# Mutating a minibinder against a bacterial DNA-binding response regulator

Target, a bacterial DNA-binding response regulator: MLKKEMDGLEYQNLKINPLEQTVYYFGEEIPLTNREFQLLYLLLKYQGQVFSKRQIYEQITEDGERVDYHTVEITISRIRKKLEAYSGRTDFIITIRGRGYKFRK

Starting binder: QEPYLDLLVVVRDKNGNVVERIEATVFREDPEDFVSLANLGLKEARENGHSYEIFDGDKDPDTAEPILAFRPEDVLSDEEIIKAFKDYLNQ

Computed backbone of the complex, before any changes:
């Protein structure tokens, strides 16, 4: 069985439903692509942990998928833009220069 | 000296309006890393019709010159991209 139950995650008023693959801010859904969702879910699930670009790539791409790993930076940018549109904040995902990304505490 | 170079990619539509800013990081000692980023940008530029400017992330994009810039119609070889990157690093 490859399916598993996933716990919902939340940070303040940001809520993630991993079974539906949906994200809400104050109850309003933020529409994300599958890759954007998987990336945001990874970072919030391990809140405070720094993930390198390569580590993120390995977690959000499928075996045998051939996309440039700089797609990670593009995906982060688009998540940030969407979170800002709903929350007015740009500080959920933090860049650790030269190392990677984390979800803020 | 840091092993990484932080970059800022500024994306503009055909009217010159900024539509996206992308933070990126590349290895200073691996020009192919920069080539990979630039080629991804070139592909997206052709698909979306936008222009791209790649800046040193520690510089102000309003006053600095980009390390590399291209429009949707531009064709750049890997060698041209590597040269732009190496020229910047050697200044």
């Amino acid at each position: 069985m490859l399916k598993k139950e996933m716990d919902g995650l939340e940070y303040q008023n940001l809520k993630i439903n991993p079974l539906e693959q949906t994200v809400y801010y104050f109850g309003e859904e933020i529409p994300l692509t599958n890759r954007e969702f998987q990336l945001l879910y990874l970072l919030l699930k391990y809140q405070g942990q720094v993930f390198s670009k390569r580590q993120i790539y390995e977690q959000i791409t499928e075996d045998g998928e051939r996309v440039d790993y700089h797609t990670v930076e593009i995906t982060i940018s688009r998540i940030r833009k969407k979170l800002e549109a709903y929350s007015g904040r740009t500080d959920f995902i933090i860049t650790i220069r030269g190392r990677g990304y984390k979800f803020r505490k | 000296q840091e092993p990484y170079l932080d970059l800022l990619v500024v994306v503009r539509d055909k009217n010159g309006n900024v539509v996206e800013r992308i933070e990126a990081t590349v290895f200073r000692e691996d020009p192919e890393d920069f080539v990979s980023l630039a080629n991804l940008g070139l592909k997206e530029a052709r698909e979306n019709g936008h222009s791209y400017e790649i800046f040193d992330g520690d510089k102000d994009p309003d006053t600095a010159e980009p390390i590399l810039a291209f429009r949707p119609e531009d064709v750049l070889s890997d060698e041209e991209i590597i040269k732009a990157f190496k020229d910047y690093l050697n200044q």

All structures and binding outcomes described here were predicted by computation, and none was measured.

## Phenylalanine in place of Glu20, aspartate in place of Glu23, tyrosine in place of Ser36

In the starting binder, Glu20 contacted the target's Ser77 and Arg78, Glu23 its Arg80 and Thr95, and Ser36 its Asp68. With all three mutated, the variant came out far behind this parent in the prediction and had no reliable binding pose. Disrupted salt bridges to the two arginines may have been responsible, though no mutation could be blamed individually.

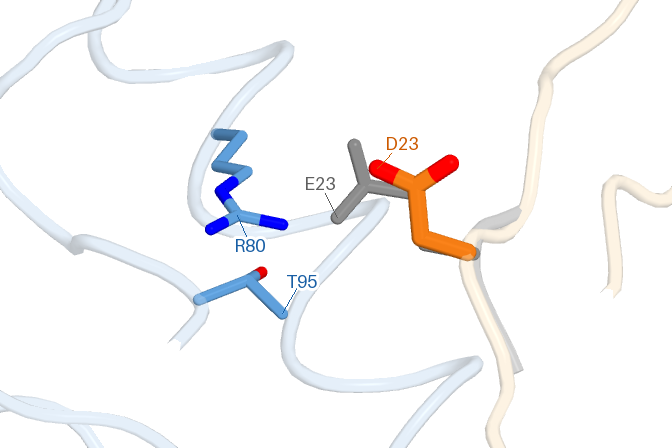
Aspartate in place of Glu23, overlaid on the parent's pose near target Arg80 and Thr95, with the old side chain gray, the new one orange and target residues blue. Here and below, any dashes link polar atoms that lie close in one sampled model; the text goes by what most predictions agree on, which may be fewer bonds.

## Glutamate in place of Asp58

Asp58, in a binder loop, formed a salt bridge with target Arg97. Glutamate there was far inferior by the score, and the binder could not be placed confidently. Since the charge was unchanged, the extra methylene probably positioned the carboxylate poorly.

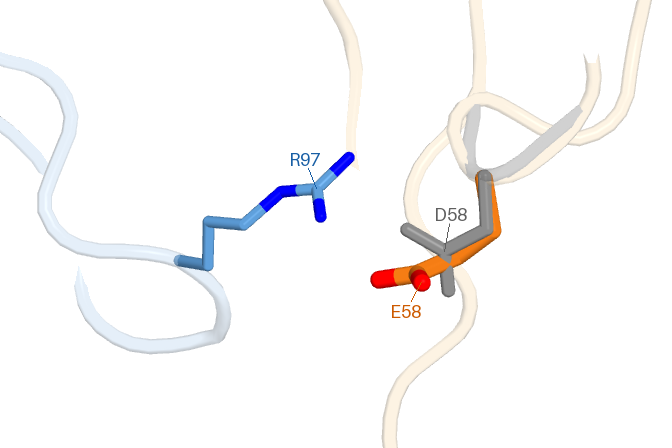
Glutamate in place of Asp58, overlaid on the parent's pose near target Arg97.

## Leucine in place of Gly41

Gly41, in the binder's first helix, had no stable contact with the target. The leucine variant came out far ahead in the prediction and became the parent. Leu41 only grazed target Ile74, and binder Ile22 stopped packing against target Glu73, so the contacts hardly explained the gain. Leucine favors a helix more than glycine does and may have steadied the binder's fold.

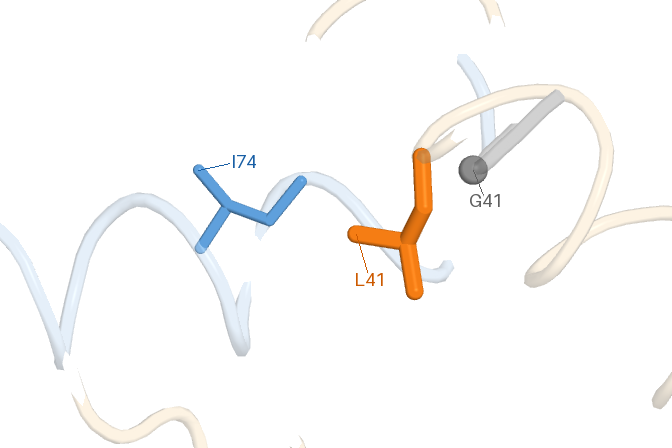
Leucine in place of Gly41, with target Ile74.

## Arginine in place of Ile22, glutamine in place of Glu23, isoleucine in place of Asp33

On the binder's second strand, Ile22 rested against target Ile74 and Ser77, while Glu23 engaged Arg80 and Thr95. In its first helix, Asp33 hydrogen-bonded to target His70. The triple mutation was far inferior by the score and yielded no dependable pose. Removing two acids and adding an arginine plausibly clashed with the positive charge of this target surface.

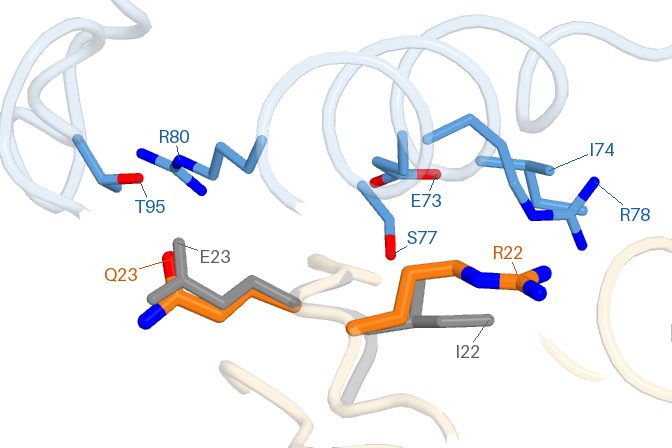
Arginine in place of Ile22 and glutamine in place of Glu23, overlaid on the parent's pose near target Ile74, Ser77, Arg80 and Thr95.

## Glutamine in place of Glu20

Binder Glu20, on the second strand, hydrogen-bonded to target Ser77 and lay against Arg78 in a salt bridge. The prediction put the glutamine variant far behind, with its placement uncertain. Glutamine has nearly the same size and can still hydrogen-bond, so the negative charge was probably what mattered.

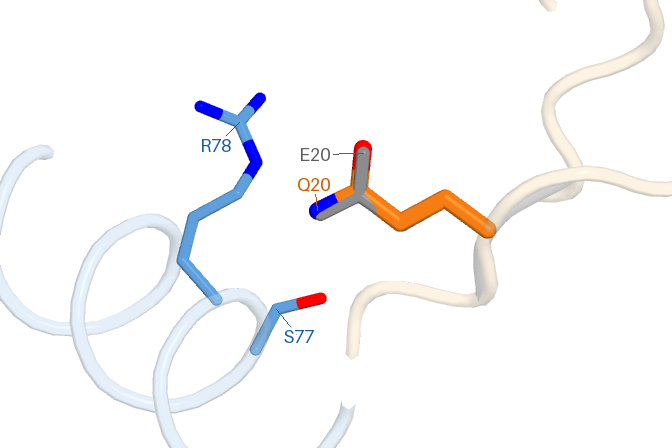
Glutamine in place of Glu20, overlaid on the parent's pose near target Ser77 and Arg78.

## Arginine in place of Tyr4, tyrosine in place of Asp33

Tyr4, on the binder's first strand, packed against target Gly98, and binder Asp33 hydrogen-bonded to target His70 through both backbone and side chain. By the score, this variant was far inferior. Arg4 still touched Gly98, while Tyr33 kept the backbone bond but traded the side-chain bond for packing. Binder Thr25 also lost its backbone bond to target Lys53. Either loss, or the added positive charge, could have contributed.

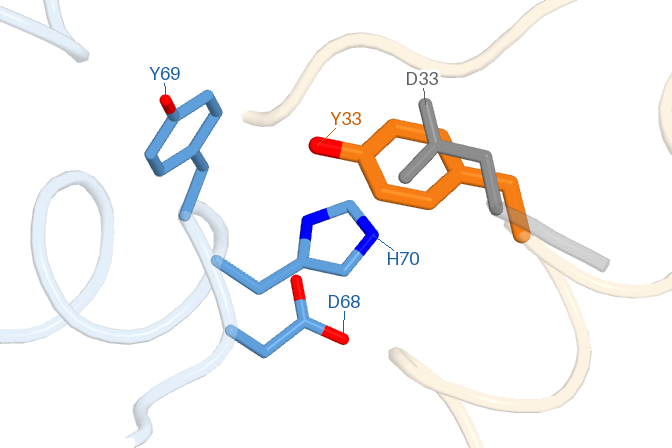
Tyrosine in place of Asp33, with target Asp68, Tyr69 and His70.

## Isoleucine in place of Asp33

This variant changed only binder Asp33, the hydrogen-bonding partner of target His70. It came out far behind in the prediction, without a trustworthy pose. Isoleucine's side chain cannot hydrogen-bond, which suggested that His70 was best met by a small polar group.

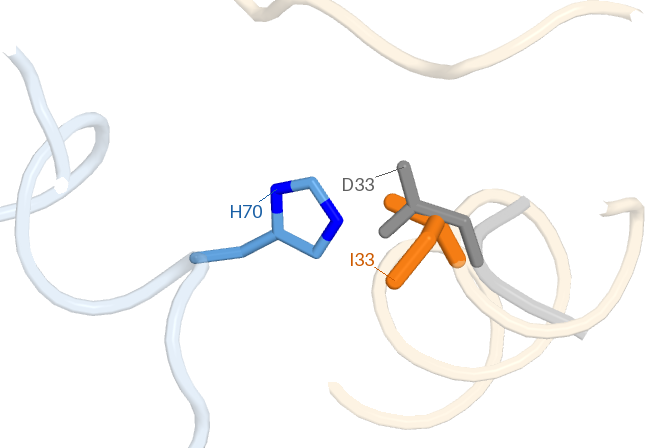
Isoleucine in place of Asp33, overlaid on the parent's pose near target His70.

## Glutamate in place of Tyr4, lysine in place of Glu53

Binder Tyr4 lay against target Gly98, whereas Glu53, on the binder's third strand, made no lasting target contact. The pair was superior by the score, and both mutations were carried forward. Neither new residue touched the target consistently, but binder Thr25 gained a hydrogen bond to the target's Lys53. The benefit may have been indirect, perhaps from Glu4 complementing nearby positive charge, but the two effects were not separated.

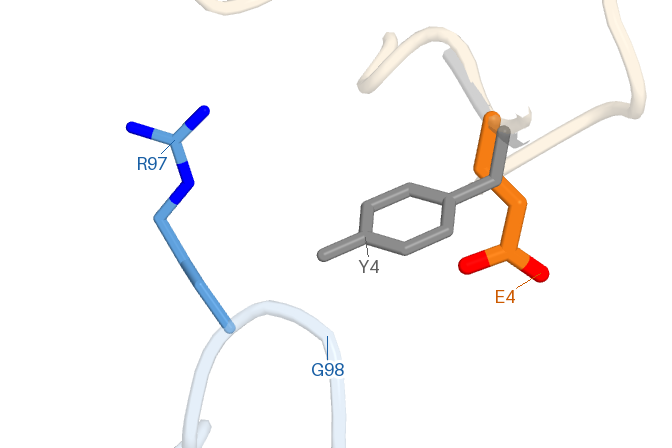
Glutamate in place of Tyr4, with target Arg97 and Gly98.

## Glutamate in place of Asp6, methionine in place of Ile22, proline in place of Asp33

In the new parent, Asp6 formed a salt bridge with target Arg97, Ile22 packed against target Glu73, Ile74 and Ser77, and Asp33 bonded to target His70. Mutating all three left the variant far behind in the prediction, and no convincing pose emerged. Proline lacks both a backbone amide hydrogen and a polar side chain, making it a plausible cause, although the other mutations could also have hurt.

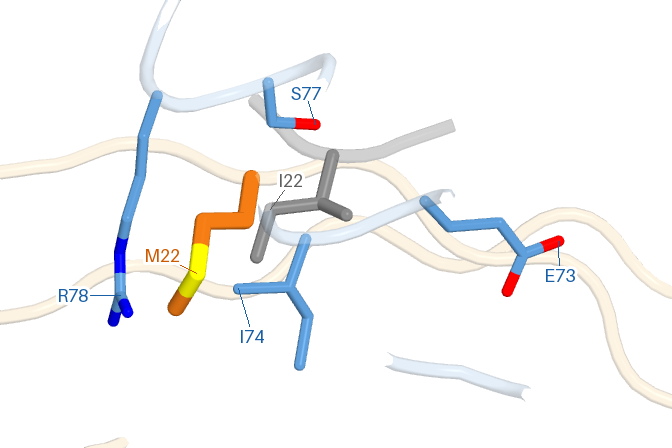
Methionine in place of Ile22, with target Glu73, Ile74, Ser77 and Arg78.

## Arginine in place of Val26

Val26, on the binder's second strand, just brushed target His70. Arginine proved far inferior by the score, leaving the binding mode unresolved. Losing so light a contact seemed insufficient to explain this; more likely, the long, charged side chain did not fit.

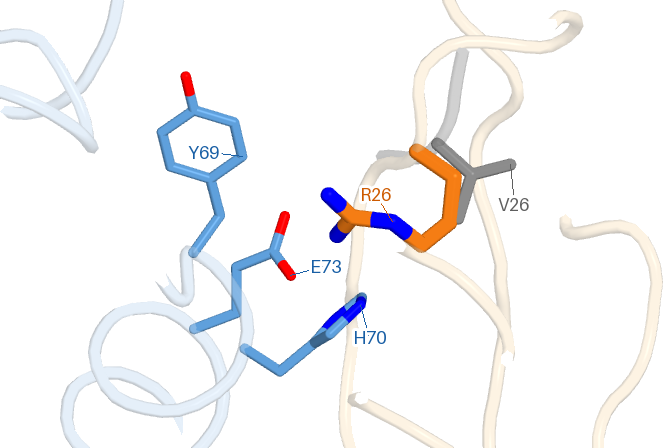
Arginine in place of Val26, with target Tyr69, His70 and Glu73.

## Alanine in place of Arg21, leucine in place of Glu23

Binder Arg21 made a backbone hydrogen bond to target Ser77, and Glu23 made a salt bridge to target Arg80 and a hydrogen bond to Thr95. In the prediction, the double mutant came out far behind. Ala21 merely grazed Ser77, and Leu23 did the same with target Glu73. Hydrogen bonds from binder Glu20 to target Ser77 and from binder Thr25 to target Lys53 also vanished, suggesting that the strand had loosened along its length.

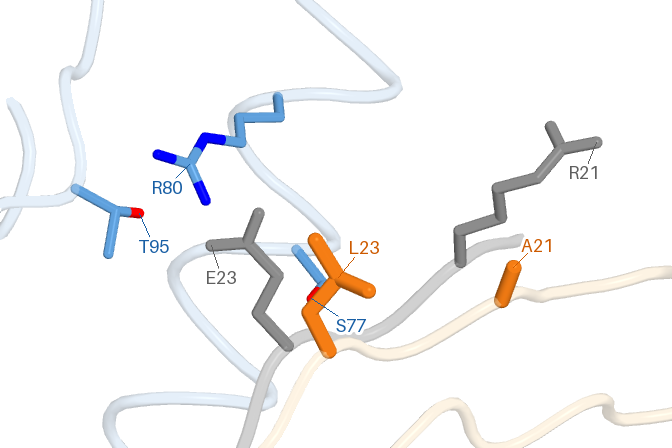
Alanine in place of Arg21 and leucine in place of Glu23, with target Ser77, Arg80 and Thr95.

## Methionine in place of Glu23

Here binder Glu23, the partner of target Arg80 and Thr95, was mutated alone. The result was far inferior by the score. Met23 kept neither interaction and only skimmed target Glu73, while binder Leu40 lost its packing against target Asp68. Methionine offers reach without charge, and the variant carrying the shorter aspartate had also fared badly, so this position probably needed both.

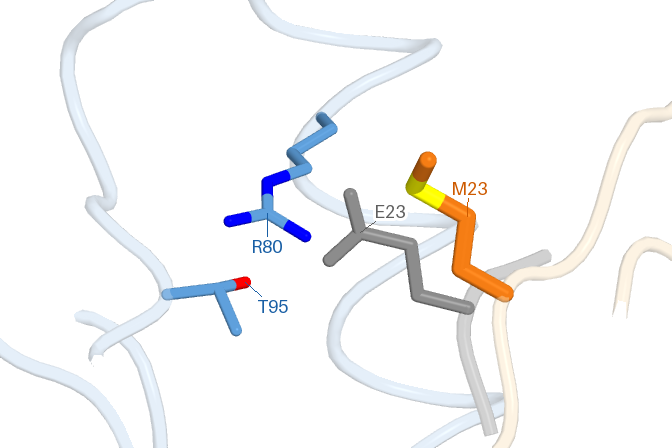
Methionine in place of Glu23, with target Arg80 and Thr95.

## Phenylalanine in place of Leu40

Leu40, in the binder's first helix, nestled against target Asp68, His70 and Ile74. Phenylalanine came out far behind in the prediction. The ring still met Asp68 and Ile74 but touched Thr71 instead of His70. A broad, rigid ring apparently matched this surface less well than leucine, although both are hydrophobic.

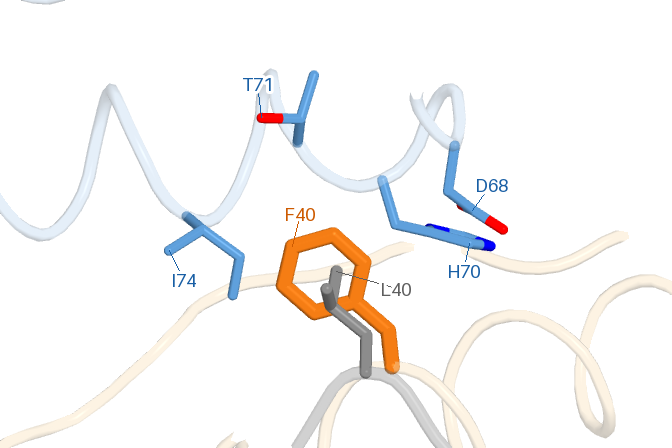
Phenylalanine in place of Leu40, with target Asp68, His70, Thr71 and Ile74.

## Tyrosine in place of Val26

Binder Val26 had only its glancing contact with target His70. With tyrosine there, the design was far inferior by the score. Tyr26 found no stable target contact, and binder Leu40 came away from target Asp68. A new salt bridge from binder Glu4 to target Lys53 and a hydrogen bond from binder Thr25 to target Glu73 did not compensate. Together with the arginine result, this pointed to limited room at position 26.

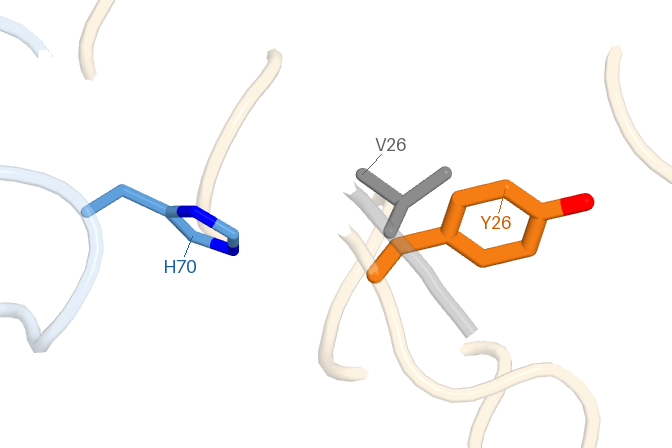
Tyrosine in place of Val26, with target His70.

## Threonine in place of Leu40

This mutation shortened binder Leu40, which packed against target Asp68, His70 and Ile74. The variant came out behind the parent in the prediction. Thr40 made only faint contact with Asp68 and Ile74, probably because it was too short to fill the space. Like phenylalanine, it lost His70, though at a smaller cost.

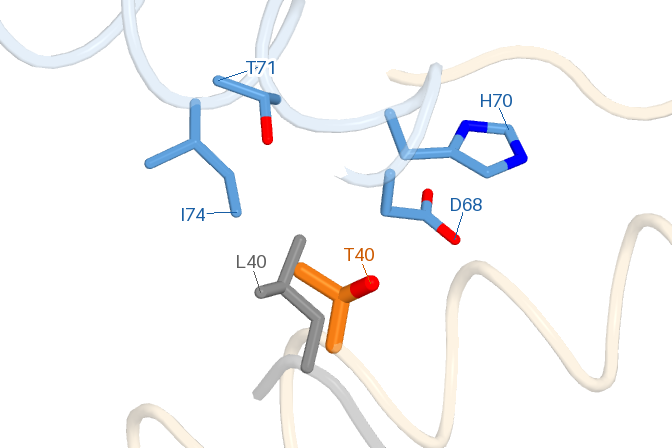
Threonine in place of Leu40, with target Asp68, His70, Thr71 and Ile74.

## Tryptophan in place of Asp6, serine in place of Thr25, tyrosine in place of Phe27

Asp6, on the binder's first strand, paired with target Arg97. On its second strand, Thr25 made backbone hydrogen bonds to target Lys53 and Glu73 and a further bond to Lys53, while Phe27 had no persistent contact. The variant was superior by the score and became the parent.

Trp6 gave up the salt bridge and packed against target Thr95 and Arg97. Ser25 retained only the backbone bonds, and Tyr27 still made no lasting contact. An indole ring can lie favorably along an arginine, which may explain the gain, but the tryptophan was never tested alone.

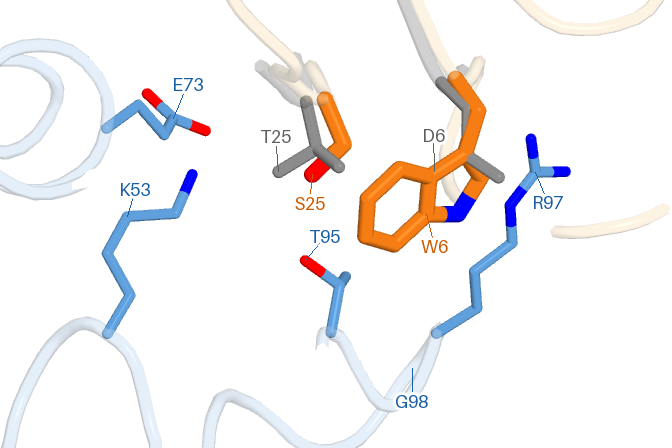
Tryptophan in place of Asp6 and serine in place of Thr25, with target Lys53, Glu73, Thr95, Arg97 and Gly98.

## Arginine in place of Ser36

Ser36, in the binder's first helix, hydrogen-bonded to target Asp68. Arginine came out about level in the prediction, and the parent was retained. Arg36 packed against Asp68 and formed a salt bridge with it. The cost of desolvating and ordering a flexible side chain may have cancelled the benefit.

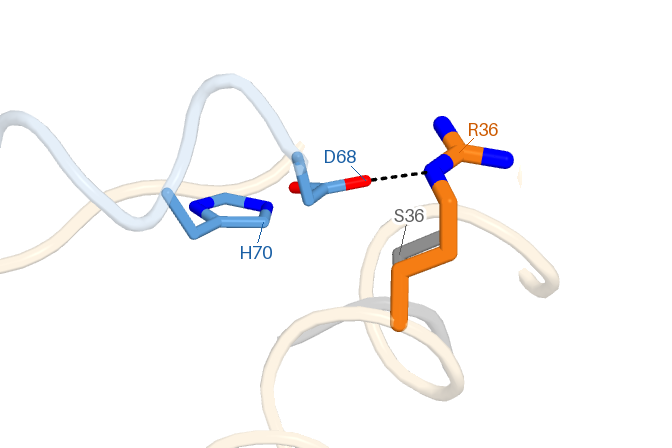
Arginine in place of Ser36, with target Asp68 and His70.

## The final design

The best design carried leucine in place of Gly41, glutamate in place of Tyr4, lysine in place of Glu53, tryptophan in place of Asp6, serine in place of Thr25 and tyrosine in place of Phe27. It came out far ahead of the starting binder in the prediction, with a confidently modelled interface.

Final binder: QEPELWLLVVVRDKNGNVVERIEASVYREDPEDFVSLANLLLKEARENGHSYKIFDGDKDPDTAEPILAFRPEDVLSDEEIIKAFKDYLNQ

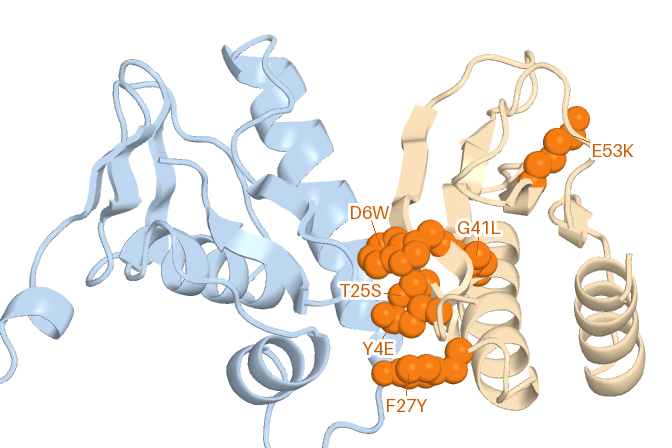
The whole final complex, with the target pale blue, the binder pale orange and side chains that differ from the start as orange spheres.

## What this target wants from a binder

The predictions favored acidic binder residues facing the target's arginines: Glu20 and Glu44 at Arg78, Glu23 at Arg80, and Asp58 at Arg97. Backbone hydrogen bonds from binder positions 19, 21 and 25 held the second strand against the target, supported by packing from Ile22 and Ala24.

In the binder's first helix, they favored aspartate at 33 and leucine at 40, which met target His70 alongside Leu37, and leucine over glycine at 41. Position 36 accepted serine or arginine. Tryptophan at 6 and glutamate at 4 belonged to favored combinations, though their individual value remained uncertain.

The predictions argued against removing the acids at binder positions 20, 23 and 33, lengthening Asp58, putting a large side chain at 26, or exchanging Leu40 for a bulkier ring or a shorter polar residue.